# Side chains at the interface of a minibinder and coiled-coil domain-containing protein 58

The target was coiled-coil domain-containing protein 58 from Physalacriaceae.

Target sequence: MRLNRANAVMRDRAREQSGRSGQGTVQDQACSYLWQELMANWSRRTQLVQYCVDVVDKSLQDKKDIVQNDASSPAEQRKAQAEMYTDQVKRTQIHRELTVEVIVRKRSVDAFRSRCKYFEPPATDEEGRKMWFGSQP

Starting minibinder: MSERRREELLEVLRRIKRRLEEEGELPTREEMRELAEAVSRIPGIPPSLAPIVATAAAFIYLFGDEEEMLREIEELRREL

The two are predicted to dock like this:
Amino acid sequence: MRLNRANAVMRDRAREQSGRSGQGTVQDQACSYLWQELMANWSRRTQLVQYCVDVVDKSLQDKKDIVQNDASSPAEQRKAQAEMYTDQVKRTQIHRELTVEVIVRKRSVDAFRSRCKYFEPPATDEEGRKMWFGSQP
Amino acid sequence: MSERRREELLEVLRRIKRRLEEEGELPTREEMRELAEAVSRIPGIPPSLAPIVATAAAFIYLFGDEEEMLREIEELRREL
């Protein structure tokens, strides 16, 4: 059976780390990788949620304009009012998604901070550093 | 969560951990996608959040332990 390189390297570095040769390199790499994945997924979700907010708000405004337009027929105004109700339900659902997102974000960041002792988000990751340092009171 | 969902999740996580520890290989994008799919099948976790939860679960599994990772998922399910 071929000996696994990572296990061999990690065992050797554990012995050497009494001299502190600076590794945890595999550990630091995994922390950095998973943090980057977390931030990428978070950014993608934020963009999606913002797009949905923009779409619903525009739809609501368009229908509000119809309801308030004296030139619109009463049937058109009633239809727009009913469609506004549906849009408002969607908006409420988006707000719930934002509440759940805050919970998941806090738990995720706390897990990283408590276990990635030698990792700090890179200086070029302004948003990530805000989350990392801003989760402190 | 059911034993089936737990086994599906752990199967992917064990493969990721084995490759990292034995070969020094970081998780691939496909492995992370497989993990997110397994998380998306867990009742109570919105599928849209599955990639984020999967990333956190992988982290806790790799740097903590299986019991802590499973506990965090259960606590999250109760909050959602």

All structures and binding outcomes here were computed predictions, with no affinity measurements behind them.

## Helix 3 and the rim of the site

Per the model, T55V probably left recognition of the target intact, and the starting sequence remained the working design. In binder helix 3, T55 lay against target L34, E37 and L38 and hydrogen-bonded to N41. Valine, similar in shape but lacking the hydroxyl, kept the packing and lost the bond, which therefore appeared dispensable.

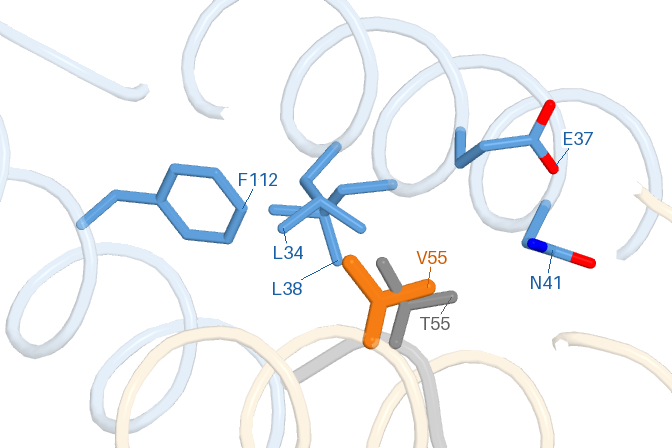
T55V near target L34, E37, L38, N41 and F112, with the old side chain gray, the new one orange and target residues blue. The close-ups each come from a single predicted structure, whose polar contacts are dashed; the discussion ignores those that don't recur across predictions.

With E23L, the predicted interface was about as good as the working design's, and the replacement was not kept. Neither side chain at this helix 1 position made lasting contact with the target. Elsewhere, binder L49 lost touch with target V100 at no evident cost.

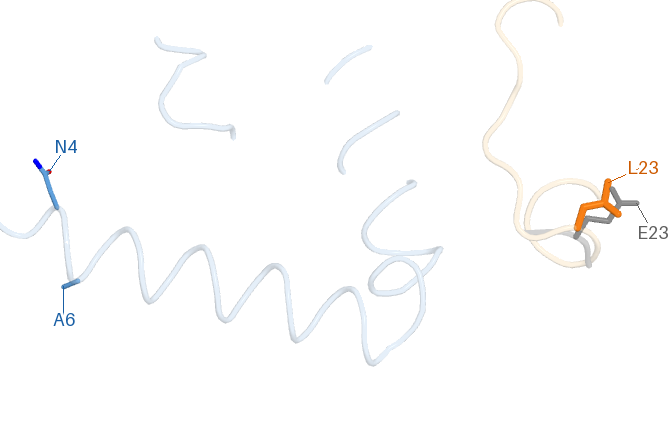
E23L with target N4 and A6.

R29F seemed to diminish predicted affinity and was dropped. From helix 2, the arginine had grazed target Y33 and E37, whereas phenylalanine only brushed Y33. Losing a polar group near the acidic E37 may have mattered, although such faint contacts explained little.

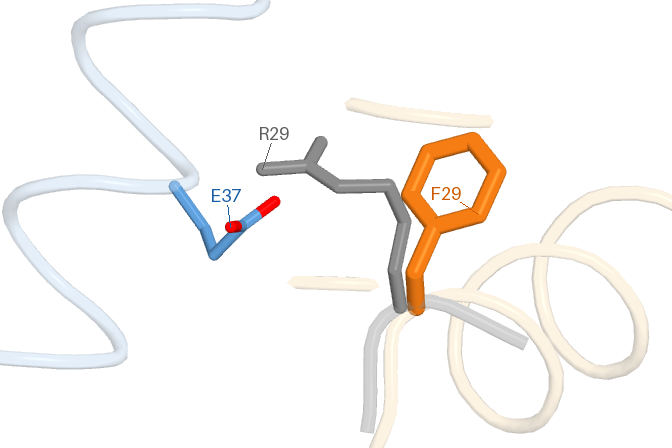
R29F with target E37.

In mutant E22L, computed binding was essentially preserved, and the working design stayed as it was. The helix 1 glutamate had only skimmed target N7, and leucine found no steady partner.

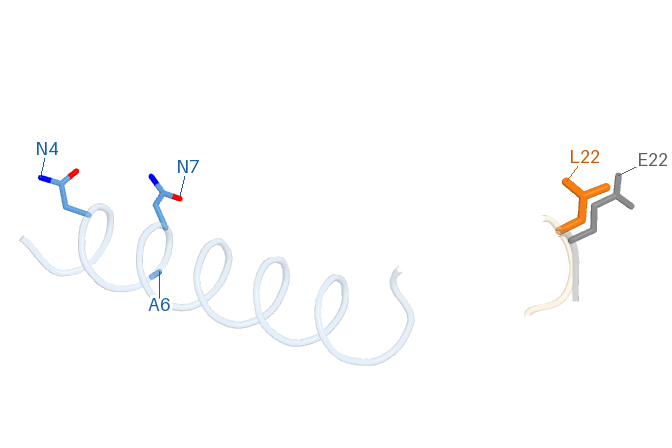
E22L with target N4, A6 and N7.

## The loop beside target Y33

The P27M variant lost much of its predicted affinity and was discarded. Binder P27, in the loop after helix 1, rested against target Y33 and made a backbone hydrogen bond to it. The variant could not be placed reliably on the target. Proline restricts the backbone, so it may have held the loop in shape for both interactions.

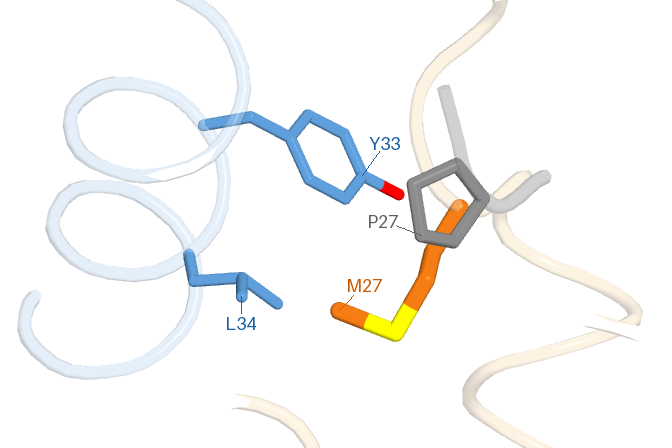
P27M, laid onto the earlier design's pose, with target Y33 and L34.

Per the model, E21T+P27M probably impaired recognition severely, and it too was discarded. Binder E21 in helix 1 had no stable target contact, and again no dependable binding mode emerged. Losing the proline beside target Y33 had been enough to do this alone.

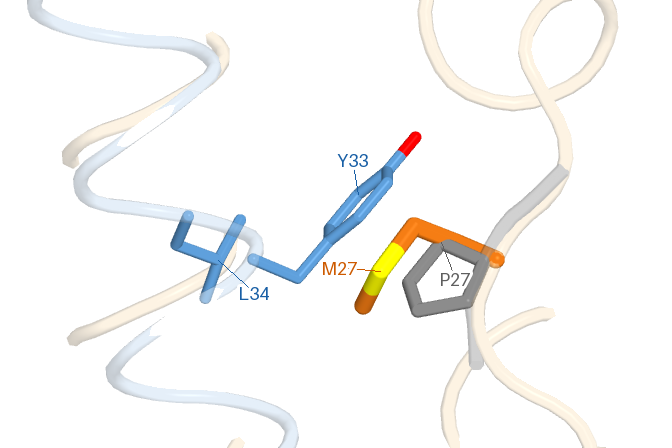
P27M in the double variant, with target Y33 and L34.

For L26W+E68I, the computed interface was far worse than the working design's, and the pair was rejected. Loop residue L26 had nestled against target Q29, A30 and Y33, while E68 in helix 4 formed a salt bridge with target R115. The variant's placement was uncertain. Tryptophan may have been too bulky, and isoleucine could not pair with a charge, but these effects were not separable.

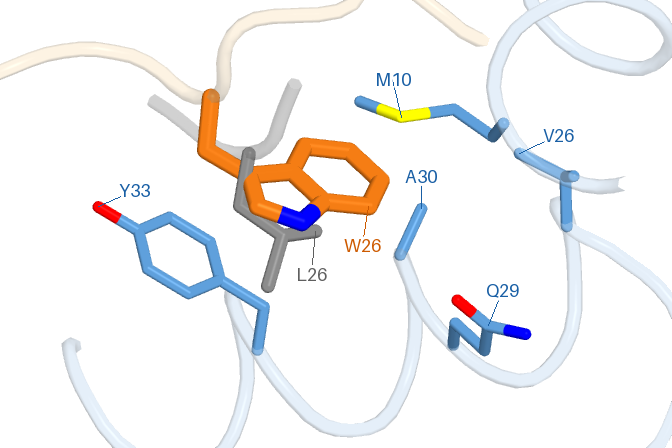
L26W with target M10, V26, Q29, A30 and Y33.

## Leucine contacts and the target's arginines

R29L+L49S seemed to diminish predicted affinity sharply and was set aside. Binder L49 in helix 3 had covered target R45 and V100, and binder R29 had lightly touched Y33 and E37. No trustworthy complex was obtained. Serine offered much less nonpolar surface, while position 29 again lost its polarity, so either could have contributed.

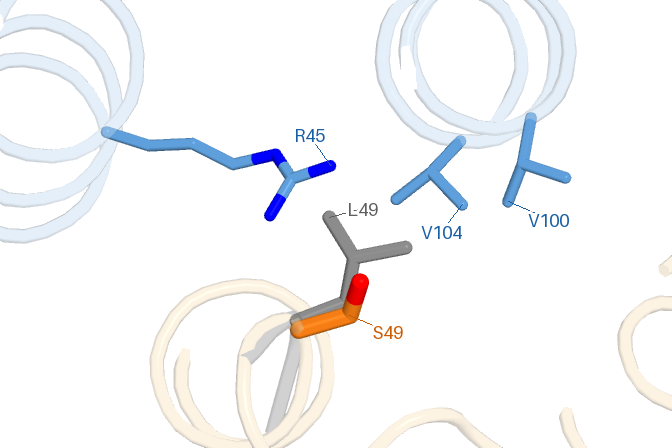
L49S, laid onto the earlier design's pose, with target R45, V100 and V104.

In mutant L26D+E68D, computed binding was diminished, so neither replacement was kept. Binder D26 gained a hydrogen bond to target Q29 and still met Y33, but lost the leucine's contact with A30. The shorter acid at 68 scarcely reached target R115, and binder P51 parted from target N41. The new hydrogen bond apparently did not cover these losses.

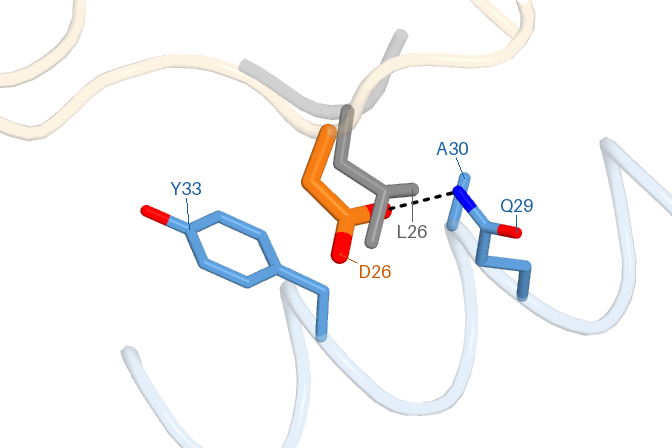
L26D with target Q29, A30 and Y33.

The E23D+E68D variant lost predicted affinity and was also dropped. Binder position 23 still had no steady partner, and this time D68 retained the salt bridge to target R115, so the contacts did not explain the decline. Aspartate's shorter reach or weaker helix preference might have played a part.

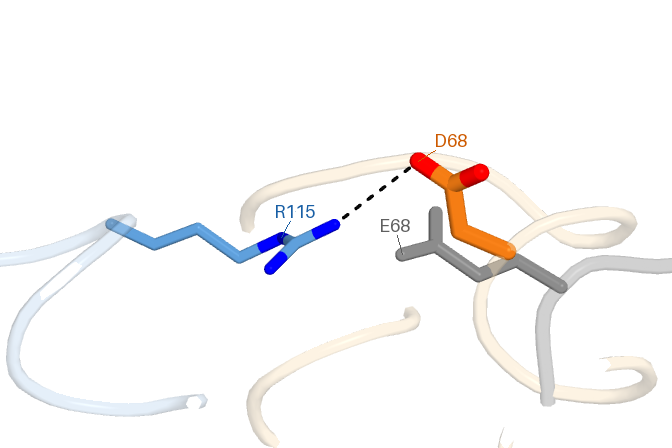
E68D with target R115.

Per the model, E21S+E68Y probably impaired recognition greatly, leaving the working design unchanged. Its position on the target was unresolved. Since binder E21 had no regular partner, removing the charge that paired with target R115 was the likelier cause, though this was not tested alone.

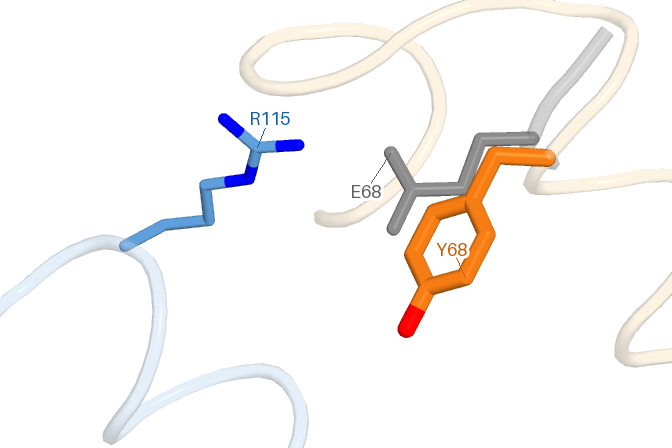
E68Y with target R115.

The predicted interface of T28M+L49D was far poorer than the working design's, and the pair was rejected. Binder loop position 28 only grazed target Y33, before and after. Binder D49 stayed against target R45 and added a salt bridge to it, but gave up V100. Elsewhere, binder I52 gained target V104 and binder M32 lost target L34. A charge may have been ill suited to this partly nonpolar patch, even with a partner available.

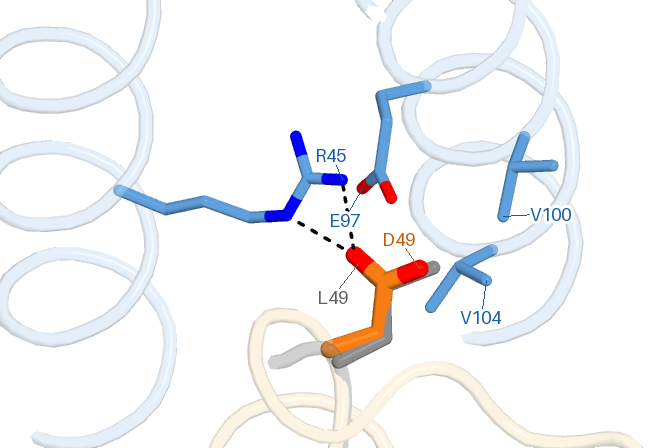
L49D with target R45, E97, V100 and V104.

G24L+E75D seemed to leave predicted affinity about level and was not adopted. In the binder loop, leucine reached target R13, where glycine had made no steady contact. In helix 4, the salt bridge from position 75 to target R107 dwindled to a faint touch. The changes may have offset each other, or both may have been minor, since binder E72 and E79 also paired with R107.

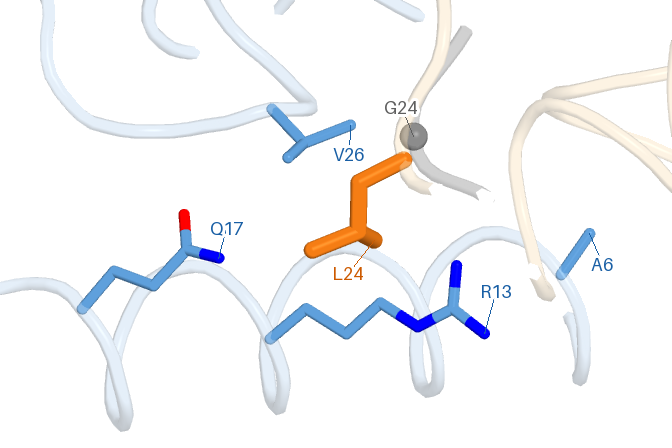
G24L with target A6, R13, Q17 and V26.

In mutant E22A+L76R, computed binding was greatly diminished, and the candidate was discarded. Binder L76 in helix 4 had leaned on target V104 and R107, and the variant had no credible docked arrangement. Because position 22 had tolerated leucine, suspicion fell on the new arginine, a positive charge beside target R107.

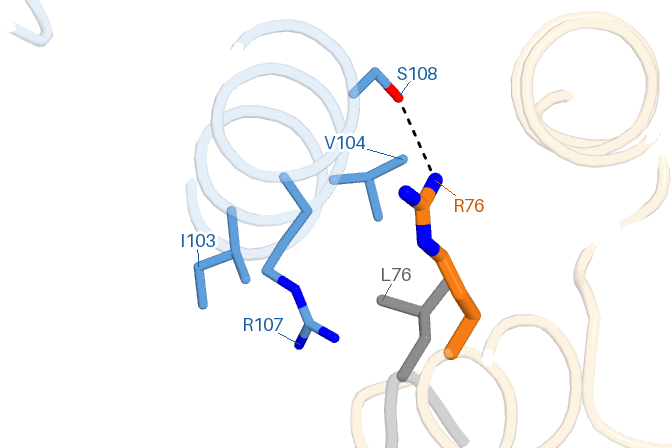
L76R with target I103, V104, R107 and S108.

## The face of helix 3 and its flanks

The P51M+T55H variant lost a great deal of predicted affinity and was not kept. Binder P51 had sat against target N41, and binder T55 against L34, E37 and L38, with its hydrogen bond to N41. The variant could not be positioned with any certainty. As valine had been tolerated at 55, crowding by one or both larger side chains was more plausible than the missing hydroxyl.

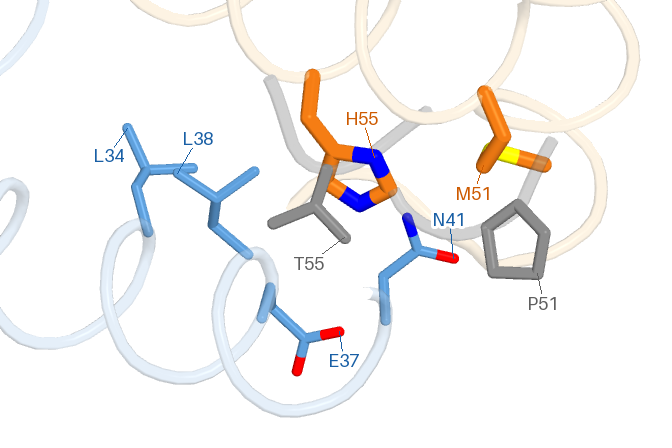
T55H and P51M with target L34, E37, L38 and N41.

Per the model, A56M+M69L probably enhanced recognition of the target, and it became the working design. In helix 3, A56 had touched only target S108, whereas the longer, flexible methionine also lay against R107. Position 69 in helix 4 had no steady target contact in either form, and binder L76 lost target V104. The added packing at 56 was a plausible cause, but an effect of L69 within the binder could not be excluded.

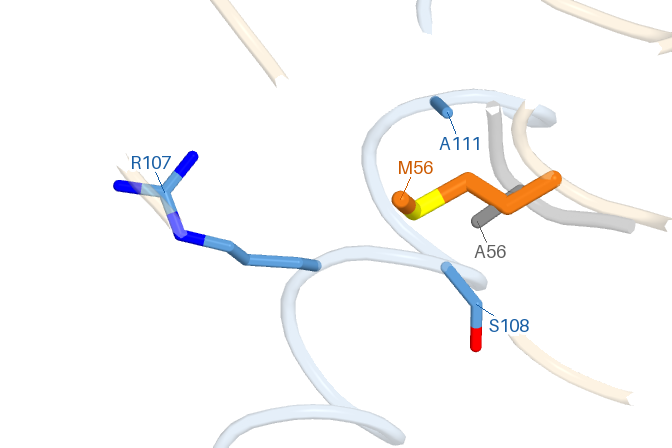
A56M with target R107, S108 and A111.

With L20D+L26A, the computed interface was far worse than that of the new working design, and the pair was dropped. Binder L20 in helix 1 had rested on target V26, but aspartate merely brushed R11. Alanine at 26 kept target Y33 and lost Q29 and A30. The binder shifted, bringing its P46 onto target V100 and its L76 onto V104, while its M32 left target L34. The two leucines had probably helped to anchor this end of the interface.

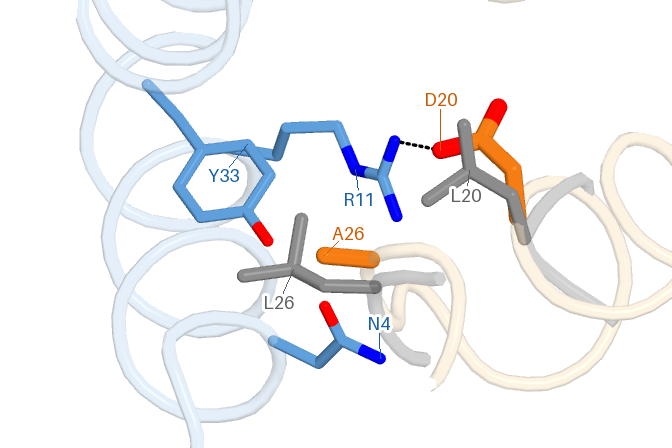
L26A and L20D with target N4, R11 and Y33, the old binder laid onto the new pose.

F59V seemed to enhance predicted affinity and joined the working design. In helix 3, phenylalanine had contacted target C31, L34, A111, F112, R115 and C116. Valine kept only L34, F112 and R115, but binder T55 now reached F112 as well. The smaller side chain may have let the helix settle more comfortably, a reminder that touching more residues need not mean fitting better.

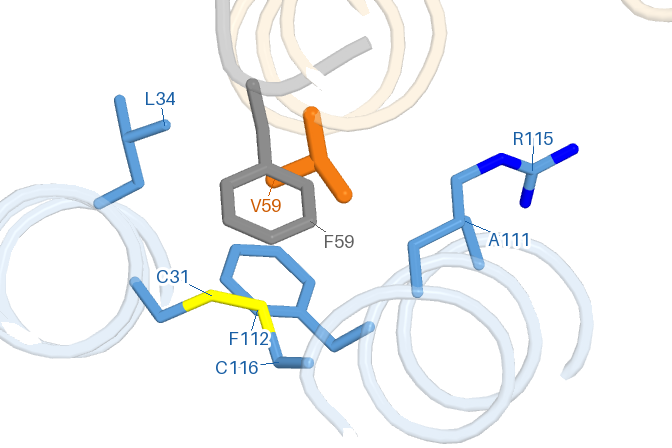
F59V with target C31, L34, A111, F112, R115 and C116.

In mutant R29Q, computed binding was about the same, and the replacement was not carried forward. Binder R29 now only grazed target Y33, whereas glutamine hydrogen-bonded to both Y33 and E37. Together with the phenylalanine and leucine candidates, this suggested that polarity mattered more here than positive charge.

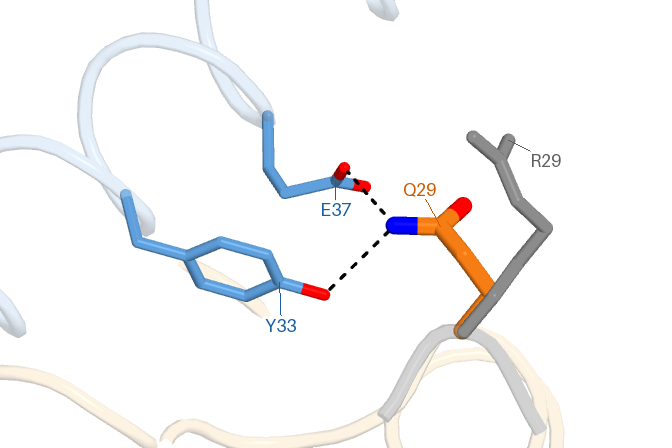
R29Q with target Y33 and E37.

## The whole interface

The best design carried A56M+F59V+M69L. It was predicted to bind far better than the start, with a confidently modelled interface.

Final minibinder: MSERRREELLEVLRRIKRRLEEEGELPTREEMRELAEAVSRIPGIPPSLAPIVATMAAVIYLFGDEEELLREIEELRREL

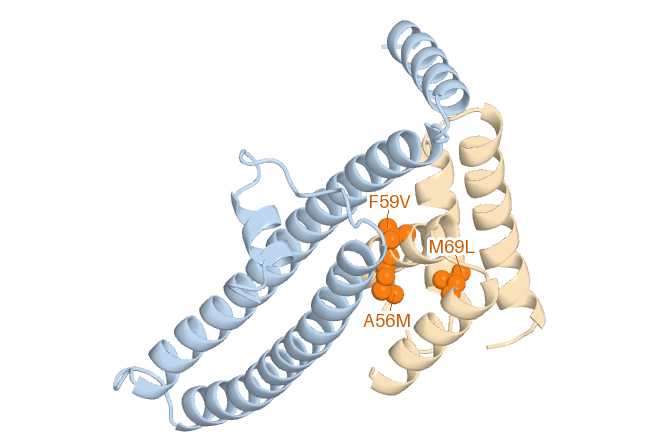
The final complex, with the target pale blue, the binder pale orange and side chains that differ from the start as orange spheres.

The predictions favored a closely fitted, largely nonpolar helix 3 on the binder. This meant L49 against target R45, I52 against L38, N41 and W42, and a compact threonine or valine at 55 beside L34 and L38. Valine was preferred to phenylalanine at 59, near target F112, and methionine at 56, introduced together with L69, reached target R107 and S108.

On one flank, the favored binder kept L20, L26 and P27 against target V26, A30 and Y33, with a polar residue at 29. On the other, it kept L76 beside target R107 and glutamates facing R107 and R115. Every candidate that altered binder E68 fared worse, although each carried another replacement too.

The predictions argued against replacing the loop proline with methionine and, less directly, against extra bulk at binder positions 26, 51 and 55 or charges in place of the contacting leucines. New hydrogen bonds and salt bridges did not rescue candidates that gave up nonpolar packing.